User: How can a helical binder grip a site that mixes greasy side chains with charged groups and exposed loop backbone? The target is an Arf-GAP domain-containing protein from Mortierellaceae, and the binder is an 81-residue minibinder.

Target sequence: MATRSARTADKTTNDKHTRILKTLLQKPENKFCVDCRKKDPRWASFNIGCFMCIRCSGVHRSMGTHISKVKSVDLDSWTAEQVENMIKWGNGKVNKYWEARLPEANIPNEK

Starting binder: SMSAETFQRLILMLFRGFMRIMNKLRKEVEELAKEAGDDEELKEIVERLEKLIEKIYAMHQEIMAELMKEYMKLREEEENQ

Model: It has to cover the nonpolar patches while giving any buried polar groups a partner. All the structures and binding effects here are computed, and none is measured.

User: Does the Leu14Arg variant make the binder less sticky toward the target?

Model: Yes, it is predicted to be less sticky. Leu14, on the binder's first helix, has no lasting target contact, and with arginine the complex cannot be modelled reliably, so contacts offer no explanation. The starting design remains the current lead.

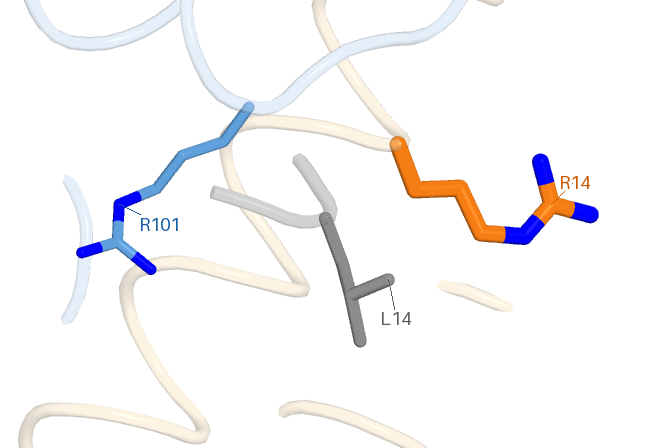
Leu14Arg near the target's Arg101, with the old side chain gray, the new one orange and target residues blue. Here and below, any dashes link polar atoms that lie close in one sampled model; some don't hold up in repeat predictions, and the text doesn't count them.

User: Should I prioritize Met68Gly?

Model: Yes, predicted binding rises sharply, and it becomes the current lead. On the second helix, methionine rests against the target's His66 and Ile67, whereas glycine only grazes Met63 and Ile67. The binder shifts: its Arg9 reaches the target's Trp98 and Leu102, and its Leu12 reaches Met63, while its Met13 and Phe15 lose contacts. Removing bulk may permit a better seating.

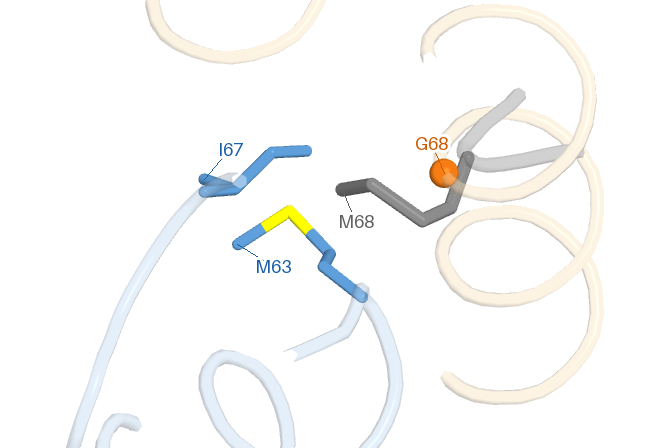
Met68Gly by the target's Met63 and Ile67, with the old binder laid onto the new pose.

User: Is Gly17Arg a stronger or weaker binder than the current lead?

Model: Stronger, by prediction, so the swap is carried forward. Neither residue steadily touches the target, though the binder's Phe15 regains the target's Met63. Replacing flexible glycine may steady the first helix.

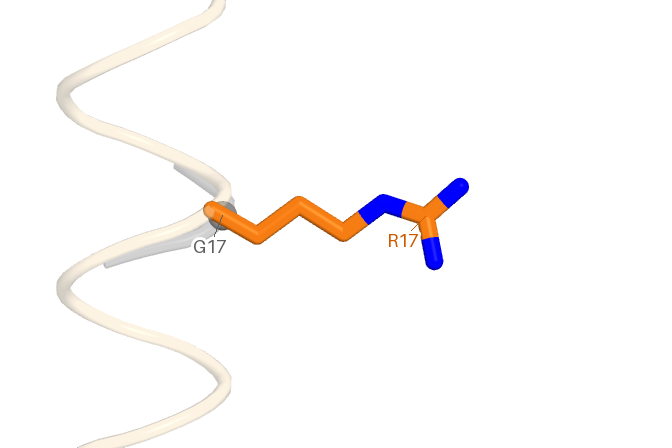
Gly17Arg, with no target residue close enough to draw.

User: How should Leu52Ile/Gln61Met/Met72Lys rank against the current lead?

Model: Below it in predicted binding. All are second-helix swaps. Position 52 stays off the target, 61 stays against the target's Val59 and Ser62, and 72 stays against its His66. These unchanged contacts do not explain the loss.

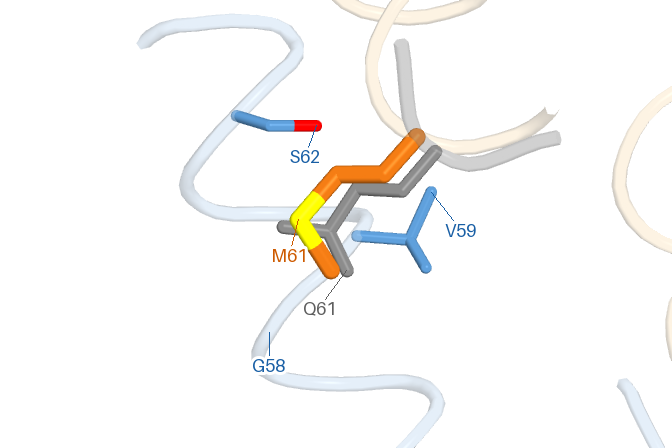
Gln61Met beside the target's Gly58, Val59 and Ser62.

User: Does Arg26Phe make the binder less sticky?

Model: No, it is modelled as about equally sticky and is not adopted. The first-helix arginine sits near the target's like-charged Lys38, while phenylalanine lies against its Arg55. The binder's Tyr57 and Gln61 gain hydrogen bonds to the target backbone and its Arg20 loses one, so the changes may offset each other.

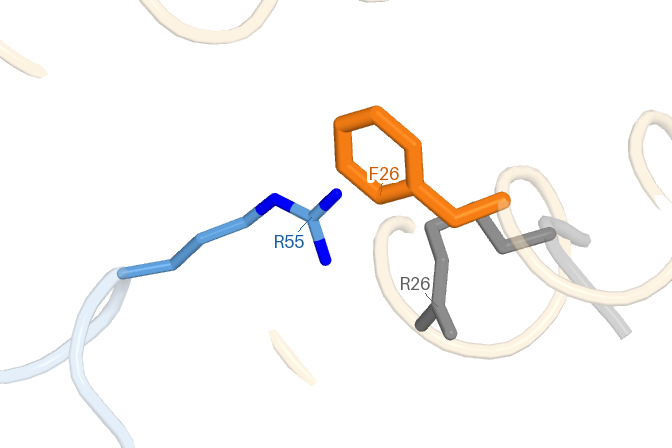
Arg26Phe next to the target's Arg55.

User: Does Ala36Gly deserve priority?

Model: No, predicted binding falls steeply. Neither residue has a steady target contact, but the binder's Leu12 loses the target's Ile67. Glycine may loosen the first helix here, with effects reaching the interface.

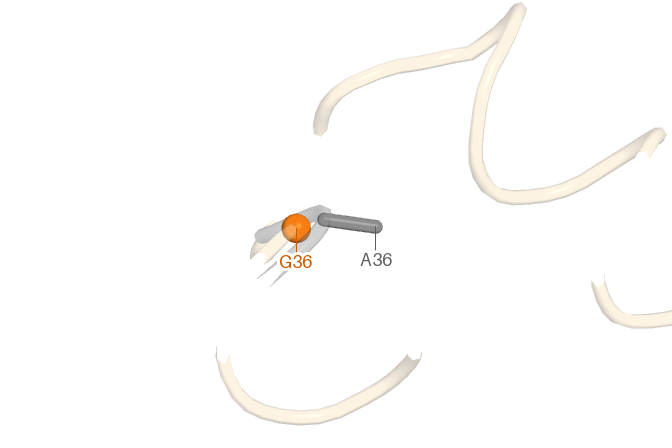
Ala36Gly with the old binder laid onto the new pose and no target residue near enough to draw.

User: Is Asn23Gln stronger or weaker?

Model: Neither, it is predicted to be about on par, so asparagine stays. The binder's Asn23 touches the target's Cys36 and hydrogen-bonds to its backbone, while the longer glutamine only brushes Cys36 and Lys38. That bond appears dispensable.

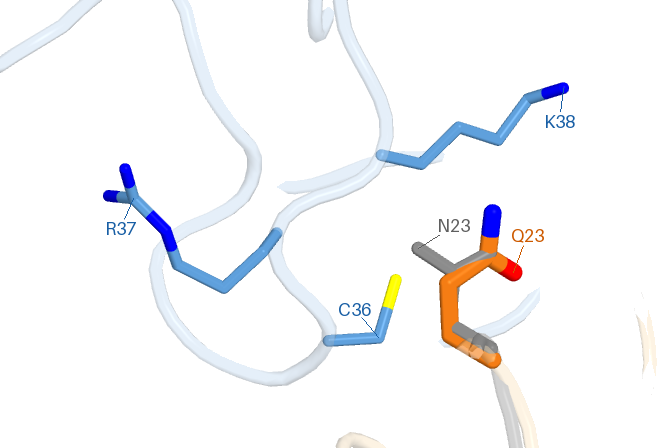
Asn23Gln by the target's Cys36, Arg37 and Lys38.

User: Where does Arg9Leu/Phe15Ala/Arg26Phe rank?

Model: Above the current lead in predicted binding, and all three swaps are carried forward. Arg9 contacts the target's Tyr97 and Trp98, with a hydrogen bond to the Tyr97 backbone, whereas leucine meets Arg101. Phe15 spans the target's Asp35, Cys56, Val59, His60 and Met63, but alanine merely skims Val59 and Met63. Phe26 again trades nearness to Lys38 for contact with Arg55.

The binder's Gln8 and Ile11 now reach the target's Ile67, and Ile11 also meets Met63, while the binder's Arg20 loses its salt bridge to Glu99. The first helix may settle more snugly, but no single swap can take the credit.

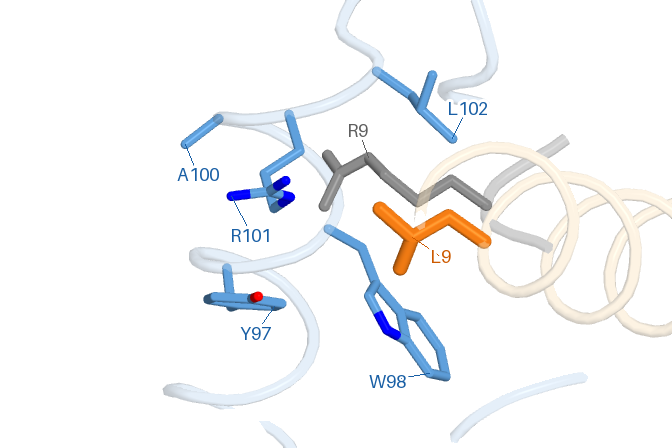
Arg9Leu among the target's Tyr97, Trp98, Ala100, Arg101 and Leu102.

User: With Glu54Gln/Tyr71His/Met72Leu, is the binder less sticky?

Model: No, computed stickiness is about the same, and the current lead stays. Glutamine gives up Glu54's salt bridge to the target's Arg55. Histidine keeps tyrosine's contacts with the target's His66 and Ile67 and adds a hydrogen bond to His66, which leucine touches as methionine does. The changes may be minor or may cancel.

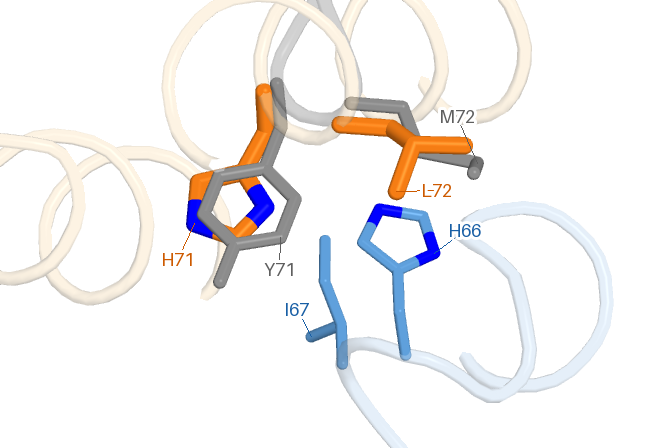
Tyr71His and Met72Leu beside the target's His66 and Ile67.

User: Should I prioritize Arg75Asn?

Model: There is no particular reason to, as predicted binding is essentially unchanged. Arginine, late in the second helix, only grazes the target's His66, and asparagine makes no lasting contact. There seems little to lose here.

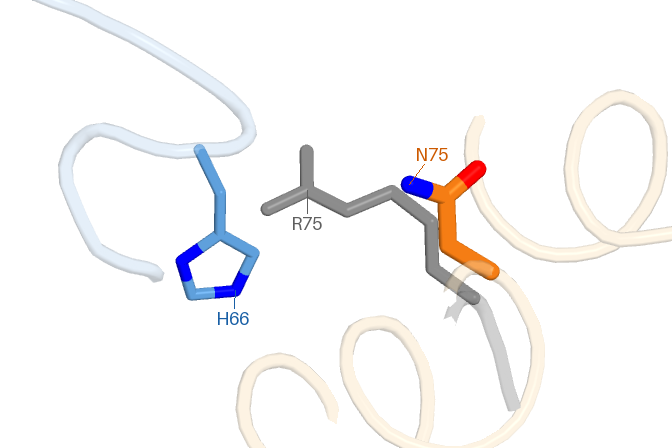
Arg75Asn near the target's His66.

User: Is Arg16Lys/Gln61Gly/Tyr71Asn stronger or weaker?

Model: Much weaker, by prediction. Lysine keeps Arg16's hydrogen bonds to the target's Val34 backbone and Asn95, but loses the Asp35 salt bridge and the Trp98 contact. Arginine's broad, flat tip may serve these partners better. Glycine gives up Gln61's bond to the target's Gly58 backbone and its contact with Val59. Asparagine hydrogen-bonds to the target's His66 but lacks the ring that covers His66 and Ile67. Any of these losses could contribute.

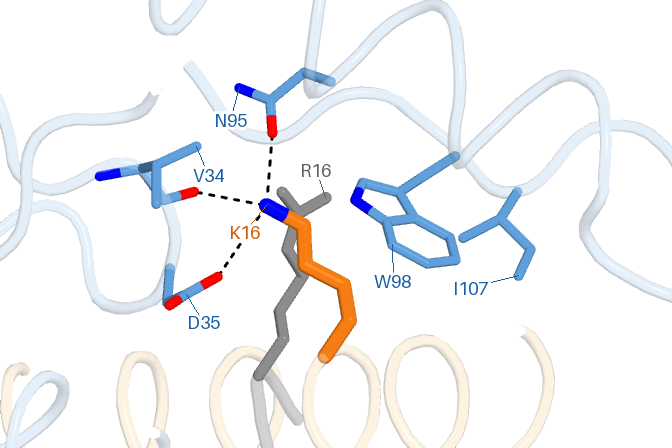
Arg16Lys among the target's Val34, Asp35, Asn95, Trp98 and Ile107.

User: How does Glu54Asp rank?

Model: Level with the current lead in the predictions. The shorter acid loses the salt bridge to the target's Arg55, suggesting that this pairing adds little.

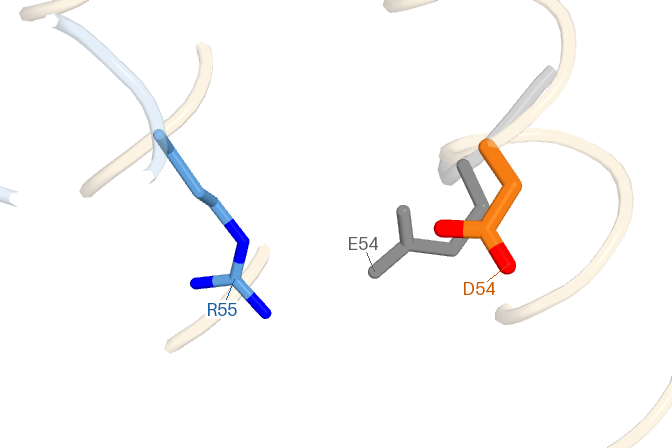
Glu54Asp near the target's Arg55.

User: Does Met72Asn reduce stickiness?

Model: No, it is predicted to be about equally sticky. Methionine leans on the target's His66, which asparagine hardly reaches. The binder's Arg75 gains a hydrogen bond to His66 and may compensate.

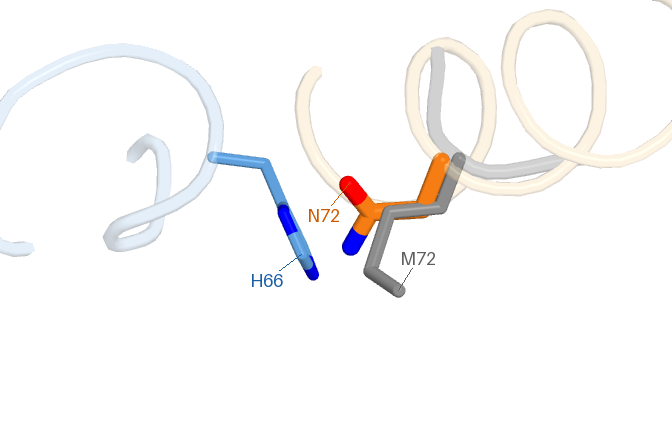
Met72Asn beside the target's His66.

User: Should I prioritize Asn23Gln on the current lead?

Model: Not particularly, since predicted binding again holds steady. Glutamine loses the bond to the target's Cys36 backbone, this time resting against Cys36 and Lys38. Either amide seems acceptable.

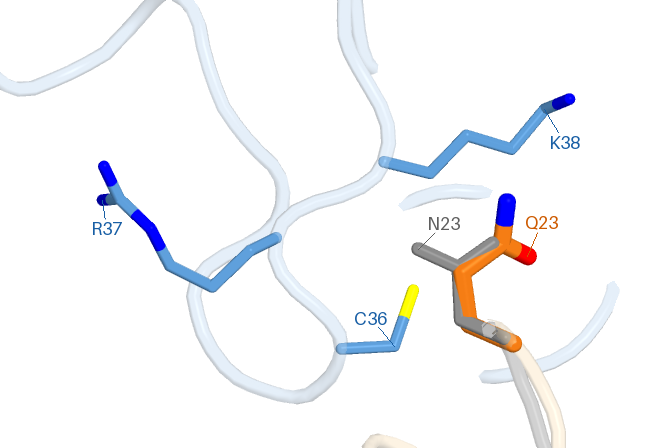
Asn23Gln alongside the target's Cys36, Arg37 and Lys38.

User: Is Met59Ala stronger or weaker?

Model: Neither, it is modelled as about on par. This second-helix position has no steady target contact with either residue. The binder's Gln61 slips off the target's Val59, apparently at little cost.

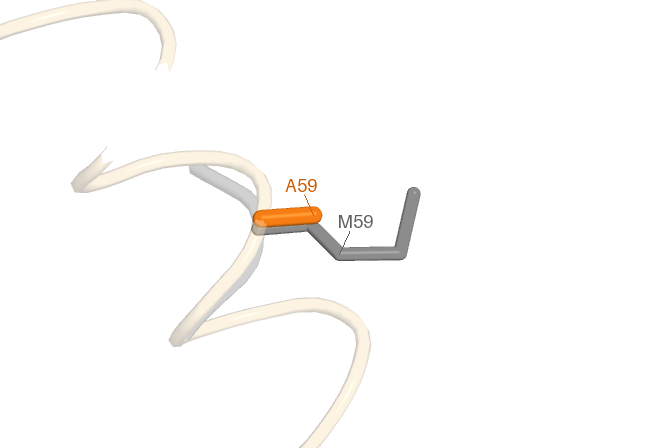
Met59Ala, with no target residue close enough to draw.

User: Where should Leu12Ala rank?

Model: Below the current lead in predicted binding. The binder's Leu12 nestles among the target's Ile48, Met63, Ile67 and Trp98, and alanine keeps only Trp98. Neighboring binder residues Gln8 and Met13 also lose contacts. The small side chain probably leaves this hydrophobic pocket underfilled.

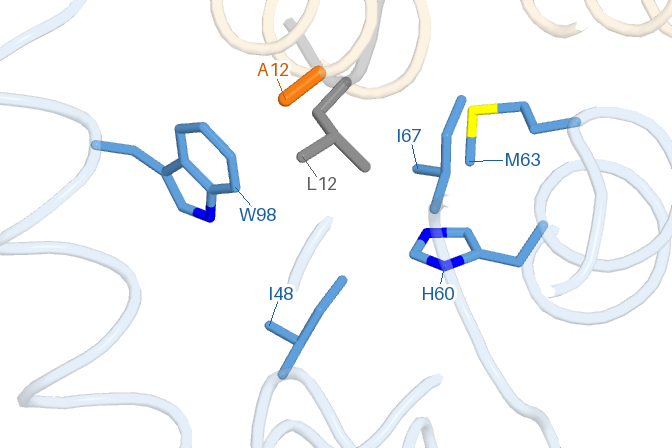
Leu12Ala amid the target's Ile48, His60, Met63, Ile67 and Trp98.

User: Does Phe26Lys/Tyr71Trp/Arg75Lys make the binder less sticky?

Model: Yes, predicted stickiness drops. Lys26 puts a positive charge near the target's Arg55, where phenylalanine makes contact. Tryptophan keeps tyrosine's contacts with the target's His66 and Ile67, and Lys75 loses a faint touch on His66. The binder's Asn23 and Tyr57 also lose hydrogen bonds to the target backbone. Repulsion is a plausible cause, though the swaps are not separated.

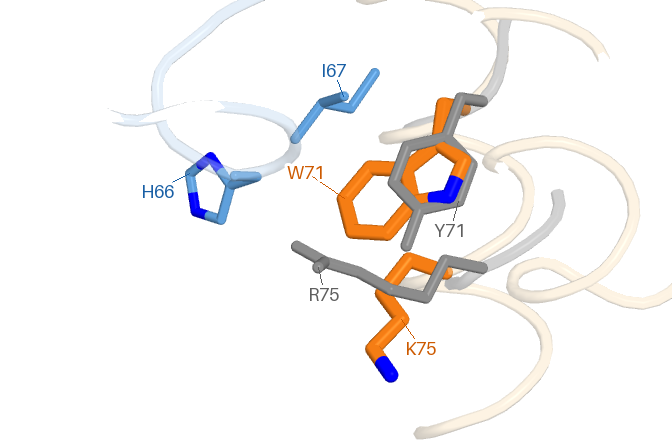
Tyr71Trp and Arg75Lys near the target's His66 and Ile67.

User: Which design comes out best overall?

Model: The one carrying Arg9Leu/Phe15Ala/Gly17Arg/Arg26Phe/Met68Gly. It is predicted to bind far better than the start, with a confidently modelled interface.

Final binder: SMSAETFQLLILMLARRFMRIMNKLFKEVEELAKEAGDDEELKEIVERLEKLIEKIYAMHQEIMAELGKEYMKLREEEENQ

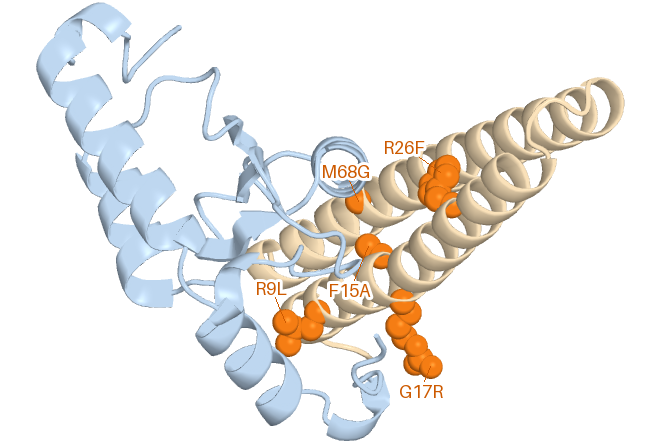
The final complex, with the target pale blue, the binder pale orange and side chains that differ from the start as orange spheres.

User: What does this target want from a binder?

Model: The predictions favor a substantial hydrophobic side chain at binder position 12, filling the pocket of the target's Ile48, Met63, Ile67 and Trp98, with the binder's Ile11 and Met13 alongside. They favor tiny glycine over methionine at 68, where the final binder's backbone hydrogen-bonds to the target's His66.

The best model also uses the binder's Arg16 against the target's Asp35, Asn95 and Trp98, its Met19, Tyr57, Gln61 and Met64 around the target's Val59, and a ring at 71 over His66 and Ile67, though none of these is tested alone. Leu9, Ala15 and Phe26 in the binder are favored as a set, while positions 23, 54, 59, 72 and 75 tolerate the single swaps tried.

Away from the interface, the predictions favor arginine over glycine at binder position 17. They argue against glycine at 36, arginine at 14, alanine at 12 and, less certainly, lysine at 26 beside the target's Arg55.